# Mutations at the interface of a nanobody and ARL3

The target was ADP-ribosylation factor-like protein 3 (ARL3), a small GTPase. Its site combined largely hydrophobic strands, a neighboring helix and the loops around them.

Target sequence: MLIFNWNTAVFQIYVIDSADRKRFEETGQELAELLDEEKLSGVPVLIFANKQDLLTAAPASEIAEGLNLHTIRDRIWQIQSCSALTGEGVQDGMNWVCKSVNAKKK

Starting nanobody sequence: QLQLVESGGGLVQAGGSMRLSCAASGFSYVLLMGWHRQAPGKQRELVAKIINDHIEYDDSVKGRFTISRDNTKNTVYLQMNSLKVEDTAVYYCAAAGFYGHGMEMYWGQGTQVTVSS

Folding the sequences together gives this model.
């Protein structure tokens, strides 16, 4: 599964393959380890559930459960269904990130 | 194909100004654009980056450099004012975004900025 993170001081973005169910447990463990890093503590996290253009893609609710996202309690987070191929959902995810960052600055 | 086209580098005297430009093409959606620099004998370091309306600067350039973006052209600019000799470096444009089915990060070829005393 391709996971992209862009480590910043104010937010994190992760991209996962929604159609690769066999790797959800491993992906969730990798994400938990990345979020445990001290310098990333408390920043908002967006998870793009990518490849939603595929018929086999899991819905966001199934991915949130498979990755154990509901165990994240020390920061705000959002899962956003998207397709890098079609662009659907990408702007909605980025809008959430910017609102979350601006809210913390004020 | 992914492409970053940089322009604007060159030689400038200390206290002067220079503007760099970088146009990204080939991405289906550009999430982040920015500038890094690499001075002789040093590692590449972040200068500035922009994500929608969120901007970050390295402390060494705050107040002197301004990053901006034209989303209609996927073009990022770096306005550099009050240049110092220590700003001498190769400046690299960077962009991250969706390409094909995944996310890619791509670097420009770099442009030399030389600040003379």
């Amino acid at each position: 599964m391709l996971i992209f993170n862009w480590n910043t001081a104010v937010f994190q973005i992760y991209v996962i393959d929604s159609a690769d169910r066999k790797r959800f447990e491993e992906t969730g463990q990798e994400l938990a380890e990345l979020l445990d890093e001290e310098k990333l503590s408390g920043v908002p996290v967006l998870i793009f559930a990518n490849k939603q253009d595929l018929l086999t893609a899991a819905p966001a609710s199934e991915i949130a459960e498979g990755l154990n996202l509901h165990t994240i309690r020390d920061r705000i987070w959002q899962i956003q269904s998207c397709s890098a191929l079609t662009g659907e959902g990408v702007q909605d995810g980025m809008n959430w990130v910017c609102k979350s960052v601006n809210a913390k600055k004020k | 194909q992914l492409q970053l086209v940089e322009s604007g580098g060159g030689l400038v005297q200390a206290g002067g100004s220079m503007r760099l430009s970088c146009a990204a093409s080939g991405f289906s959606y550009v999430l982040l654009m920015g500038w890094h620099r690499q001075a002789p004998g040093k590692q590449r370091e972040l200068v500035a980056k922009i994500i929608n309306d969120h901007i970050e600067y390295d402390d060494s350039v705050k107040g002197r450099f301004t990053i901006s973006r034209d989303n209609t052209k996927n073009t990022v600019y770096l306005q550099m004012n009050s240049l110092k000799v220590e700003d001498t470096a190769v400046y690299y444009c960077a962009a991250a975004g969706f390409y094909g089915h995944g996310m890619e990060m791509y670097w420009g070829q770099g442009t030399q900025v030389t600040v003379s005393s």

All structures here were modeled, and every effect on binding should be read as a prediction drawn from them, not a measurement. Numbering runs sequentially along each chain and follows no antibody scheme.

The starting nanobody used all three binding loops. From CDR1, Leu31 met target Met94 and Leu32 met target Trp6. From CDR2, Asn52 lay against target Cys98. From CDR3, Phe98 and Met103 reached the target's strands around Val15. Each mutant was made from, and compared with, the best design so far, called the working design.

## F98W

The F98W mutation in CDR3 reduced predicted binding. Phe98 had nestled among target Val15, Phe48, Ala84 and Val90, whereas the tryptophan mutant could not be placed reliably. Both side chains are aromatic, so the larger indole may simply have been too bulky for this hydrophobic pocket.

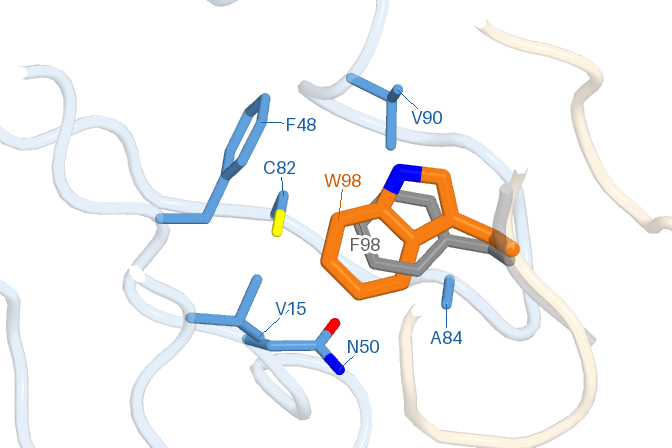
F98W, with the old side chain in gray, the new one in orange, and target residues including Val15, Phe48 and Val90 in blue. Throughout, dashed lines are the polar contacts of just the one model drawn; the text goes by what most predictions agree on, which may be fewer bonds.

## L31D and A96S

With L31D in CDR1 and A96S in CDR3, the nanobody was far less likely to bind, by the model. Leu31 had touched target Met94, and Ala96 target Trp6. No dependable arrangement emerged for the mutant. Both mutations brought polar groups to a nonpolar surface, a plausible cost, though their shares could not be separated.

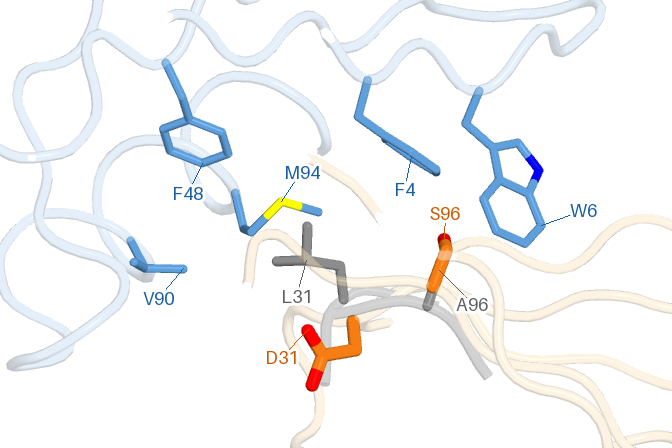
L31D and A96S laid onto the earlier design's pose, near target Trp6, Phe48 and Met94.

## M103L and E104A

The CDR3 pair M103L and E104A improved predicted binding. Met103 had contacted target Phe4 and Val15; leucine kept Val15 and exchanged Phe4 for Leu2 and Ile13. Position 104 had no lasting contact before or after. Elsewhere, binder Leu32 gained target Phe4, and binder His101 lost target Leu85. Branched leucine may have suited the aliphatic strands, but removing the glutamate's charge could also have mattered. Both mutations entered the working design.

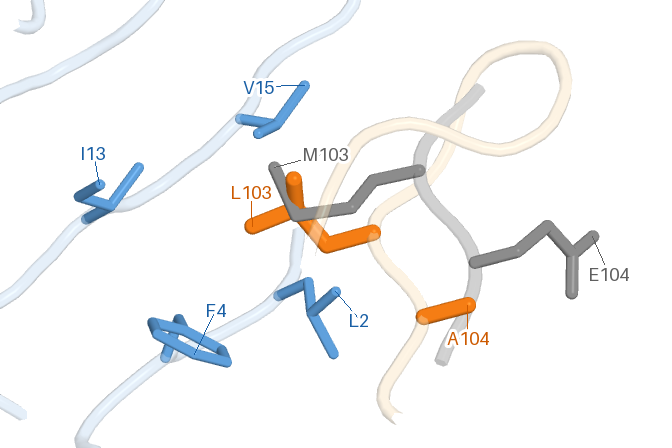
M103L and E104A with target Leu2, Phe4, Ile13 and Val15.

## L32F and F98N

The predicted effect of L32F with F98N was strongly negative. Leu32 had rested on target Phe4 and Trp6, and Phe98 had occupied the pocket by target Val15 and Phe48. The mutant's placement was uncertain. Small, polar asparagine probably filled that pocket poorly, and a ring at position 32 may have added crowding.

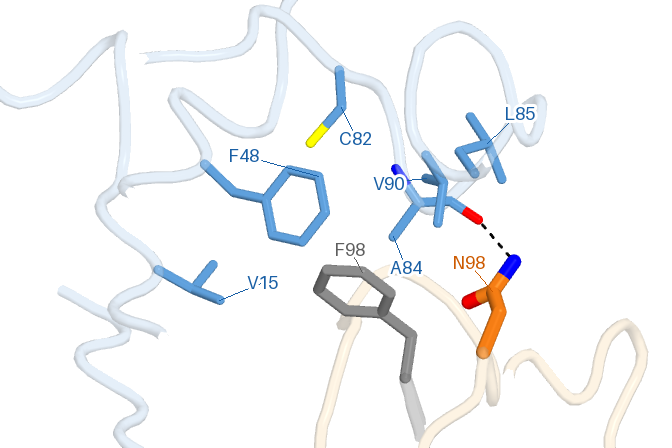
F98N among target Val15, Phe48, Ala84 and Val90.

## N52F

Predicted binding was greatly reduced by N52F in CDR2. In the working design, Asn52 formed a hydrogen bond with Asn95 on the target's helix. A phenyl ring cannot make that bond and needs more room, which may explain why the model found no convincing fit.

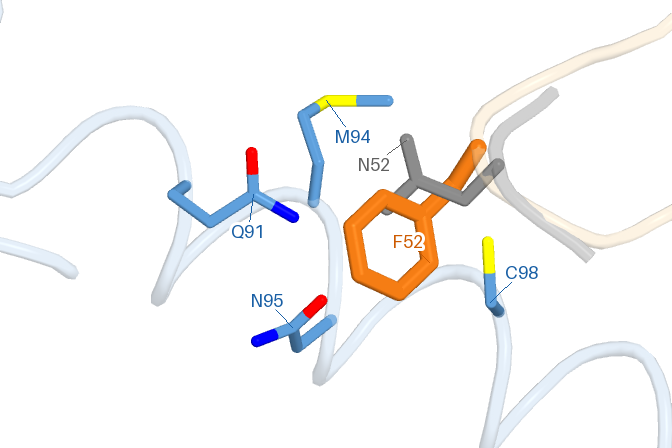
N52F laid onto the earlier design's pose, beside target Gln91, Asn95 and Cys98.

## L32D

The L32D mutant was less likely to bind, by the model. Leucine had spanned target Phe4 and Trp6, but aspartate retained only Trp6, and the nanobody shifted. Binder His54 gained target Val10, and binder Gly100 formed a backbone hydrogen bond with target Leu85, while binder Ile51 and Leu103 lost target Cys98 and Val15, respectively. A carboxylate, which is costly to strip of water, presumably suited the aromatic patch poorly.

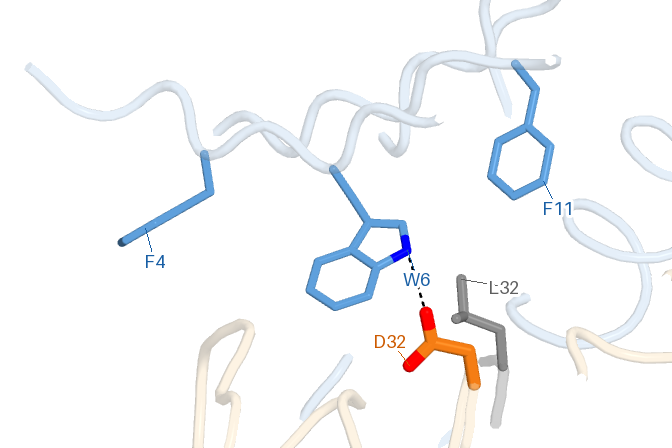
L32D beside target Phe4, Trp6 and Phe11.

## L32Y and M33L

Together, L32Y and M33L in CDR1 had a large negative predicted effect. Leu32 had lain against target Phe4 and Trp6, while Met33 only grazed Trp6. The mutant complex was too uncertain to assign contacts. Tyrosine may have been too large, although an effect of M33L on the loop's shape could not be excluded.

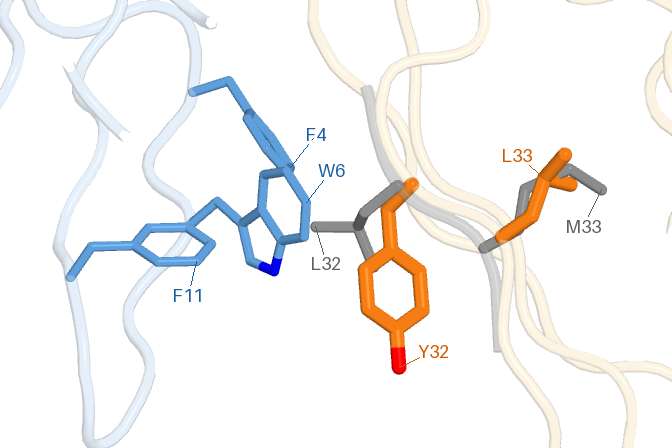
L32Y and M33L with target Phe4, Trp6 and Phe11.

## L31V

L31V sharply reduced predicted binding. Leu31 had reached Met94 on the target's helix, and with valine the nanobody had no well-defined position. Valine is also hydrophobic, but it is shorter and branches nearer the backbone, suggesting that reach and shape mattered here.

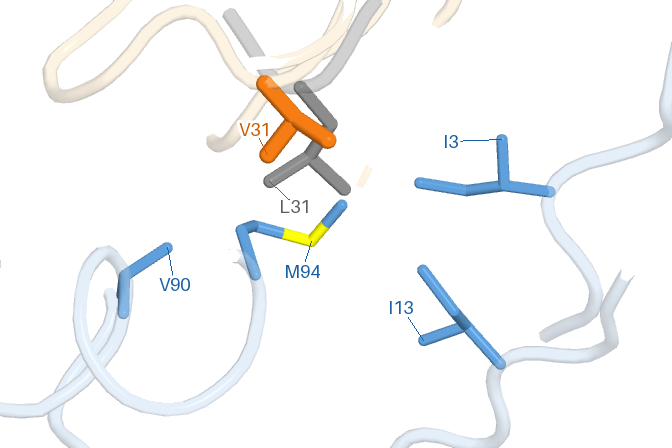
L31V near target Ile13, Val90 and Met94.

## A96K

The predicted effect of A96K was probably negative. Ala96 had sat against target Phe4; lysine met target Trp6 instead, and the nanobody moved. Binder Gly100 and His101 gained contacts with target Leu85, but binder Leu32, Ile51 and Leu103 lost target Phe4, Cys98 and Leu2, respectively. Accommodating a long, charged side chain may have loosened the hydrophobic packing.

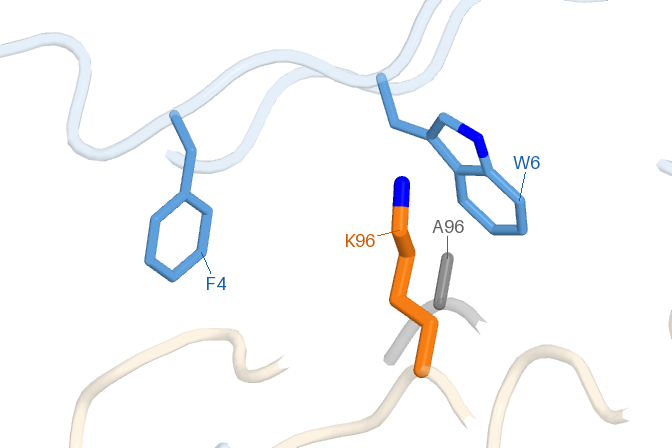
A96K beside target Phe4 and Trp6.

## L32S

By the model, L32S left the nanobody much less likely to bind. Leucine had covered target Phe4 and Trp6, and the serine mutant yielded no trustworthy complex. As with aspartate, loss of nonpolar surface was a likely cause, though the contacts did not explain why serine fared worse.

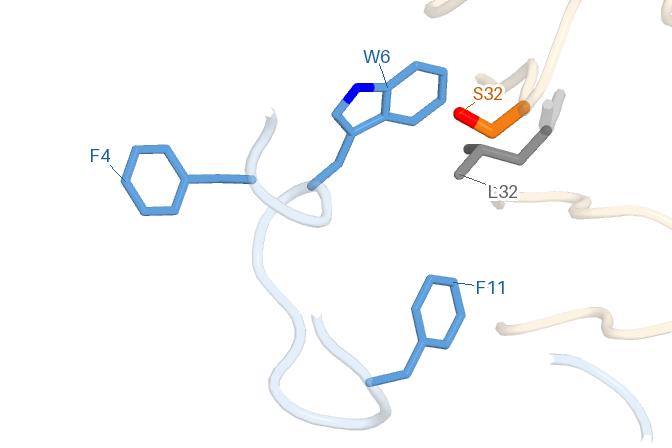
L32S with target Phe4, Trp6 and Phe11.

## H101D

H101D in CDR3 had a positive predicted effect. Histidine had leaned against Lys51 in a target loop; aspartate preserved that contact and added a salt bridge to the lysine. Binder Leu31 also gained target Phe48. Unlike the aspartate at position 32, this one had a positively charged partner, which likely accounted for the benefit. The mutation was carried forward.

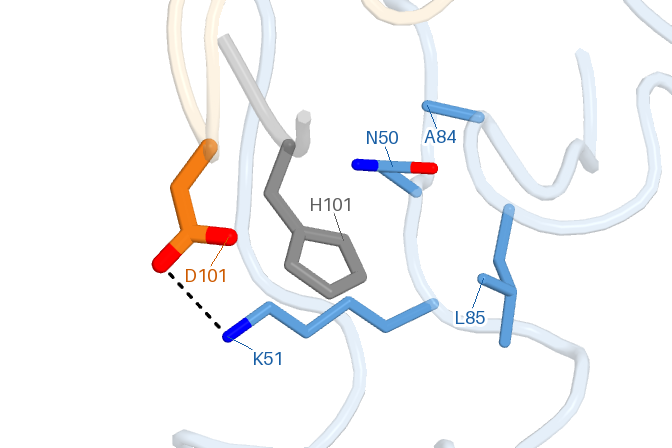
H101D near target Asn50, Lys51 and Leu85.

## L31V and E56R

Combining L31V with E56R in CDR2 greatly reduced predicted binding. Leu31 had contacted target Phe48 and Met94, while Glu56 had only brushed target Trp6, Asn7 and Lys105. The mutant could not be positioned with confidence. Arginine might have repelled target Lys105, but L31V had already been very costly alone and may have been explanation enough.

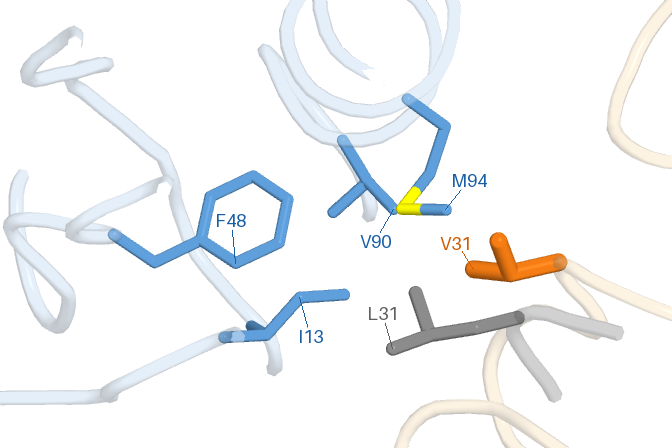
L31V among target Ile13, Phe48, Val90 and Met94.

## Y29H and I51L

The mutant carrying Y29H in CDR1 and I51L in CDR2 was less likely to bind, by the model. Tyr29 had touched target Gly87 and Val90; histidine kept only Gly87. Leu51 retained isoleucine's contacts with target Met94 and Cys98 and added Phe11 and Val97. Binder His54 gained a hydrogen bond to target Asn102, while binder Leu31 and Asn52 lost their packing against target Phe48 and Gln91. The losses apparently outweighed the gains, but neither mutation was tested alone.

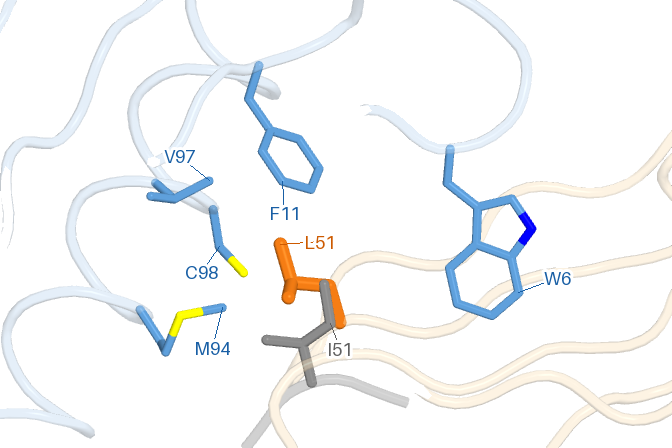
I51L with target Phe11, Met94, Val97 and Cys98.

## S28T and E56D

Predicted binding was improved by S28T in CDR1 together with E56D. Ser28 had only skimmed target Ala84, whereas threonine, with its extra methyl group, settled against Ala84 and Leu85. Glu56 had made glancing contacts, whereas the shorter aspartate formed a salt bridge with target Lys105, perhaps because it held the same charge in a better position. Either mutation could have supplied the gain, and both joined the working design.

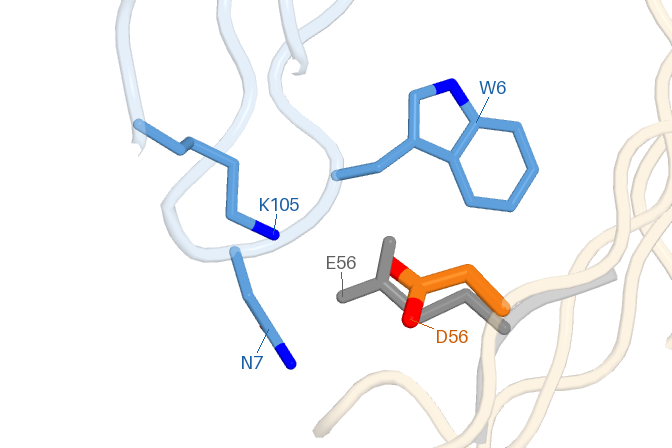
E56D near target Trp6, Asn7 and Lys105.

## L31Y and I51V

L31Y with I51V had a strongly negative predicted effect. Tyr31 kept target Met94 but traded Phe48 for Val90. Val51 kept target Met94 and Cys98 and added Trp6. Farther away, binder Thr28 lost target Ala84, and binder framework residue Leu46 lost target Trp6 and Asn7. The bulky tyrosine may have disturbed the fit, though valine could have contributed.

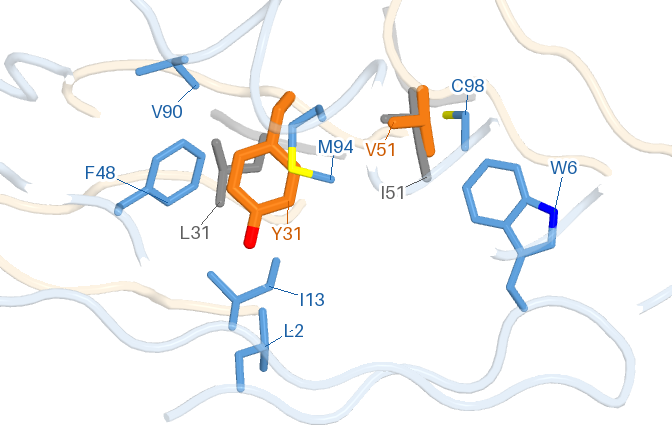
L31Y and I51V with target Trp6, Phe48, Val90, Met94 and Cys98.

## H54L and D56E

H54L and the reversion D56E made the nanobody far less likely to bind, by the model. His54 had hydrogen-bonded to target Asn95 and touched Cys98; leucine met target Phe11 and Val101 instead. Glu56 lacked the salt bridge to target Lys105. Among other rearrangements, binder Tyr29 gained a hydrogen bond to target Gln91, and binder Leu31 lost target Phe48. The new contacts seemingly could not replace the polar links from CDR2 to the helix.

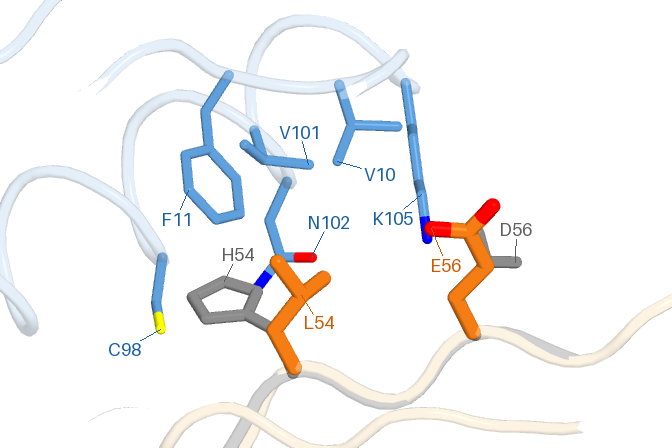
H54L and D56E, with the old binder laid onto the new pose, near target Phe11, Val101 and Lys105.

## A96F and D101V

The pair A96F and D101V reduced predicted binding. Phe96 kept alanine's contact with target Phe4 and added Ile13. Val101 still touched target Lys51 but could form no salt bridge. Binder Thr28 and Leu31 also lost target Ala84 and Phe48. Losing the charge pair was a plausible cause, consistent with H101D, while the ring's own effect remained unresolved.

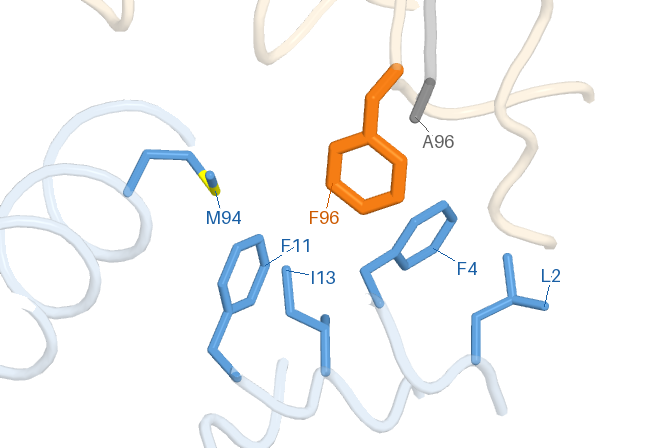
A96F beside target Phe4, Phe11 and Ile13.

## M105P

For M105P in CDR3, the predicted effect was negative. Methionine had stretched across target Phe4 and Trp6, but proline reached only Phe4. Binder Ile51 gained target Phe11, while binder Thr28, Leu31 and Asn52 lost packing with target Ala84, Phe48 and Gln91, respectively. Proline's short reach and constrained backbone could both have played a part.

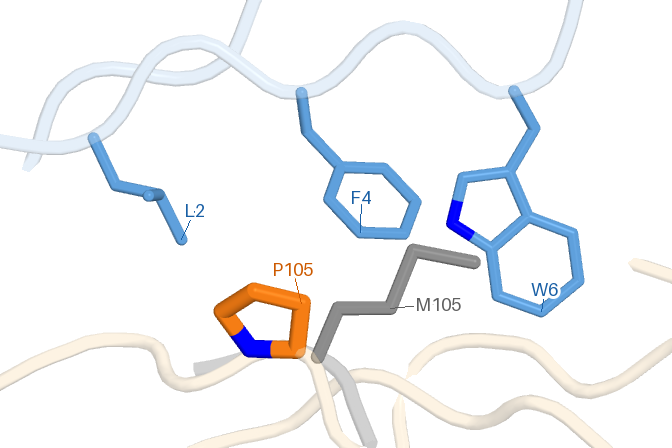
M105P with target Leu2, Phe4 and Trp6.

## L32I and H54M

L32I with H54M left predicted binding essentially unchanged. Ile32 kept target Phe4 and Trp6 and added Phe11 and Met94. Met54 stayed against target Cys98 but lacked histidine's hydrogen bond to Asn95. Binder Leu31, Leu46 and Asn52 lost packing with target Phe48, Trp6 and Gln91, respectively. Gains and losses may have balanced, and neither mutation was kept.

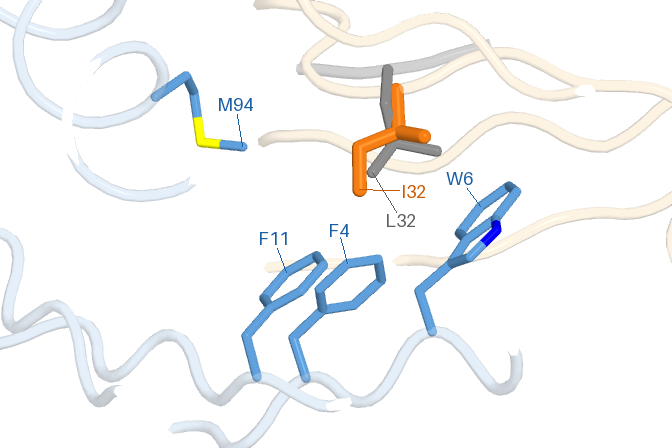
L32I among target Phe4, Trp6, Phe11 and Met94.

## S28T, E56D, H101D, M103L and E104A together

The best design overall carried these five mutations. By the model, it was far more likely to bind than the starting nanobody, although confidence in its interface was moderate.

Final nanobody sequence: QLQLVESGGGLVQAGGSMRLSCAASGFTYVLLMGWHRQAPGKQRELVAKIINDHIDYDDSVKGRFTISRDNTKNTVYLQMNSLKVEDTAVYYCAAAGFYGDGLAMYWGQGTQVTVSS

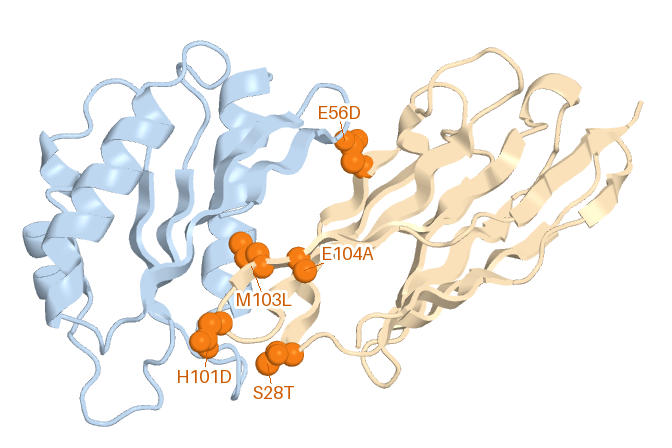
The whole final complex, with the target in pale blue, the binder in pale orange, and side chains that differ from the start as orange spheres.

## What the target asked of a binder

The predictions favored a closely fitted hydrophobic center. Binder Phe98 occupied the pocket formed by target Val15, Phe48, Ala84 and Val90, and binder Leu31 reached target Phe48 and Met94. Binder Leu32 and Met105 covered target Phe4 and Trp6, with the binder's small Ala96 alongside, while binder Leu103 met target Leu2, Ile13 and Val15. Isoleucine appeared acceptable at position 32, at least together with H54M.

Around that center, the predictions favored matched partners: aspartates at binder positions 56 and 101 for target Lys105 and Lys51, and hydrogen-bonding side chains at 52 and 54 for target Asn95. Binder Thr28 and Tyr29 covered the target's surface from Ala84 to Val90.

The model disfavored small polar residues at binder position 32, valine at 31, tryptophan at 98, phenylalanine at 52, proline at 105 and probably lysine at 96. Even conservative substitutions could be costly, so the designs it preferred matched side-chain size and shape as well as polarity.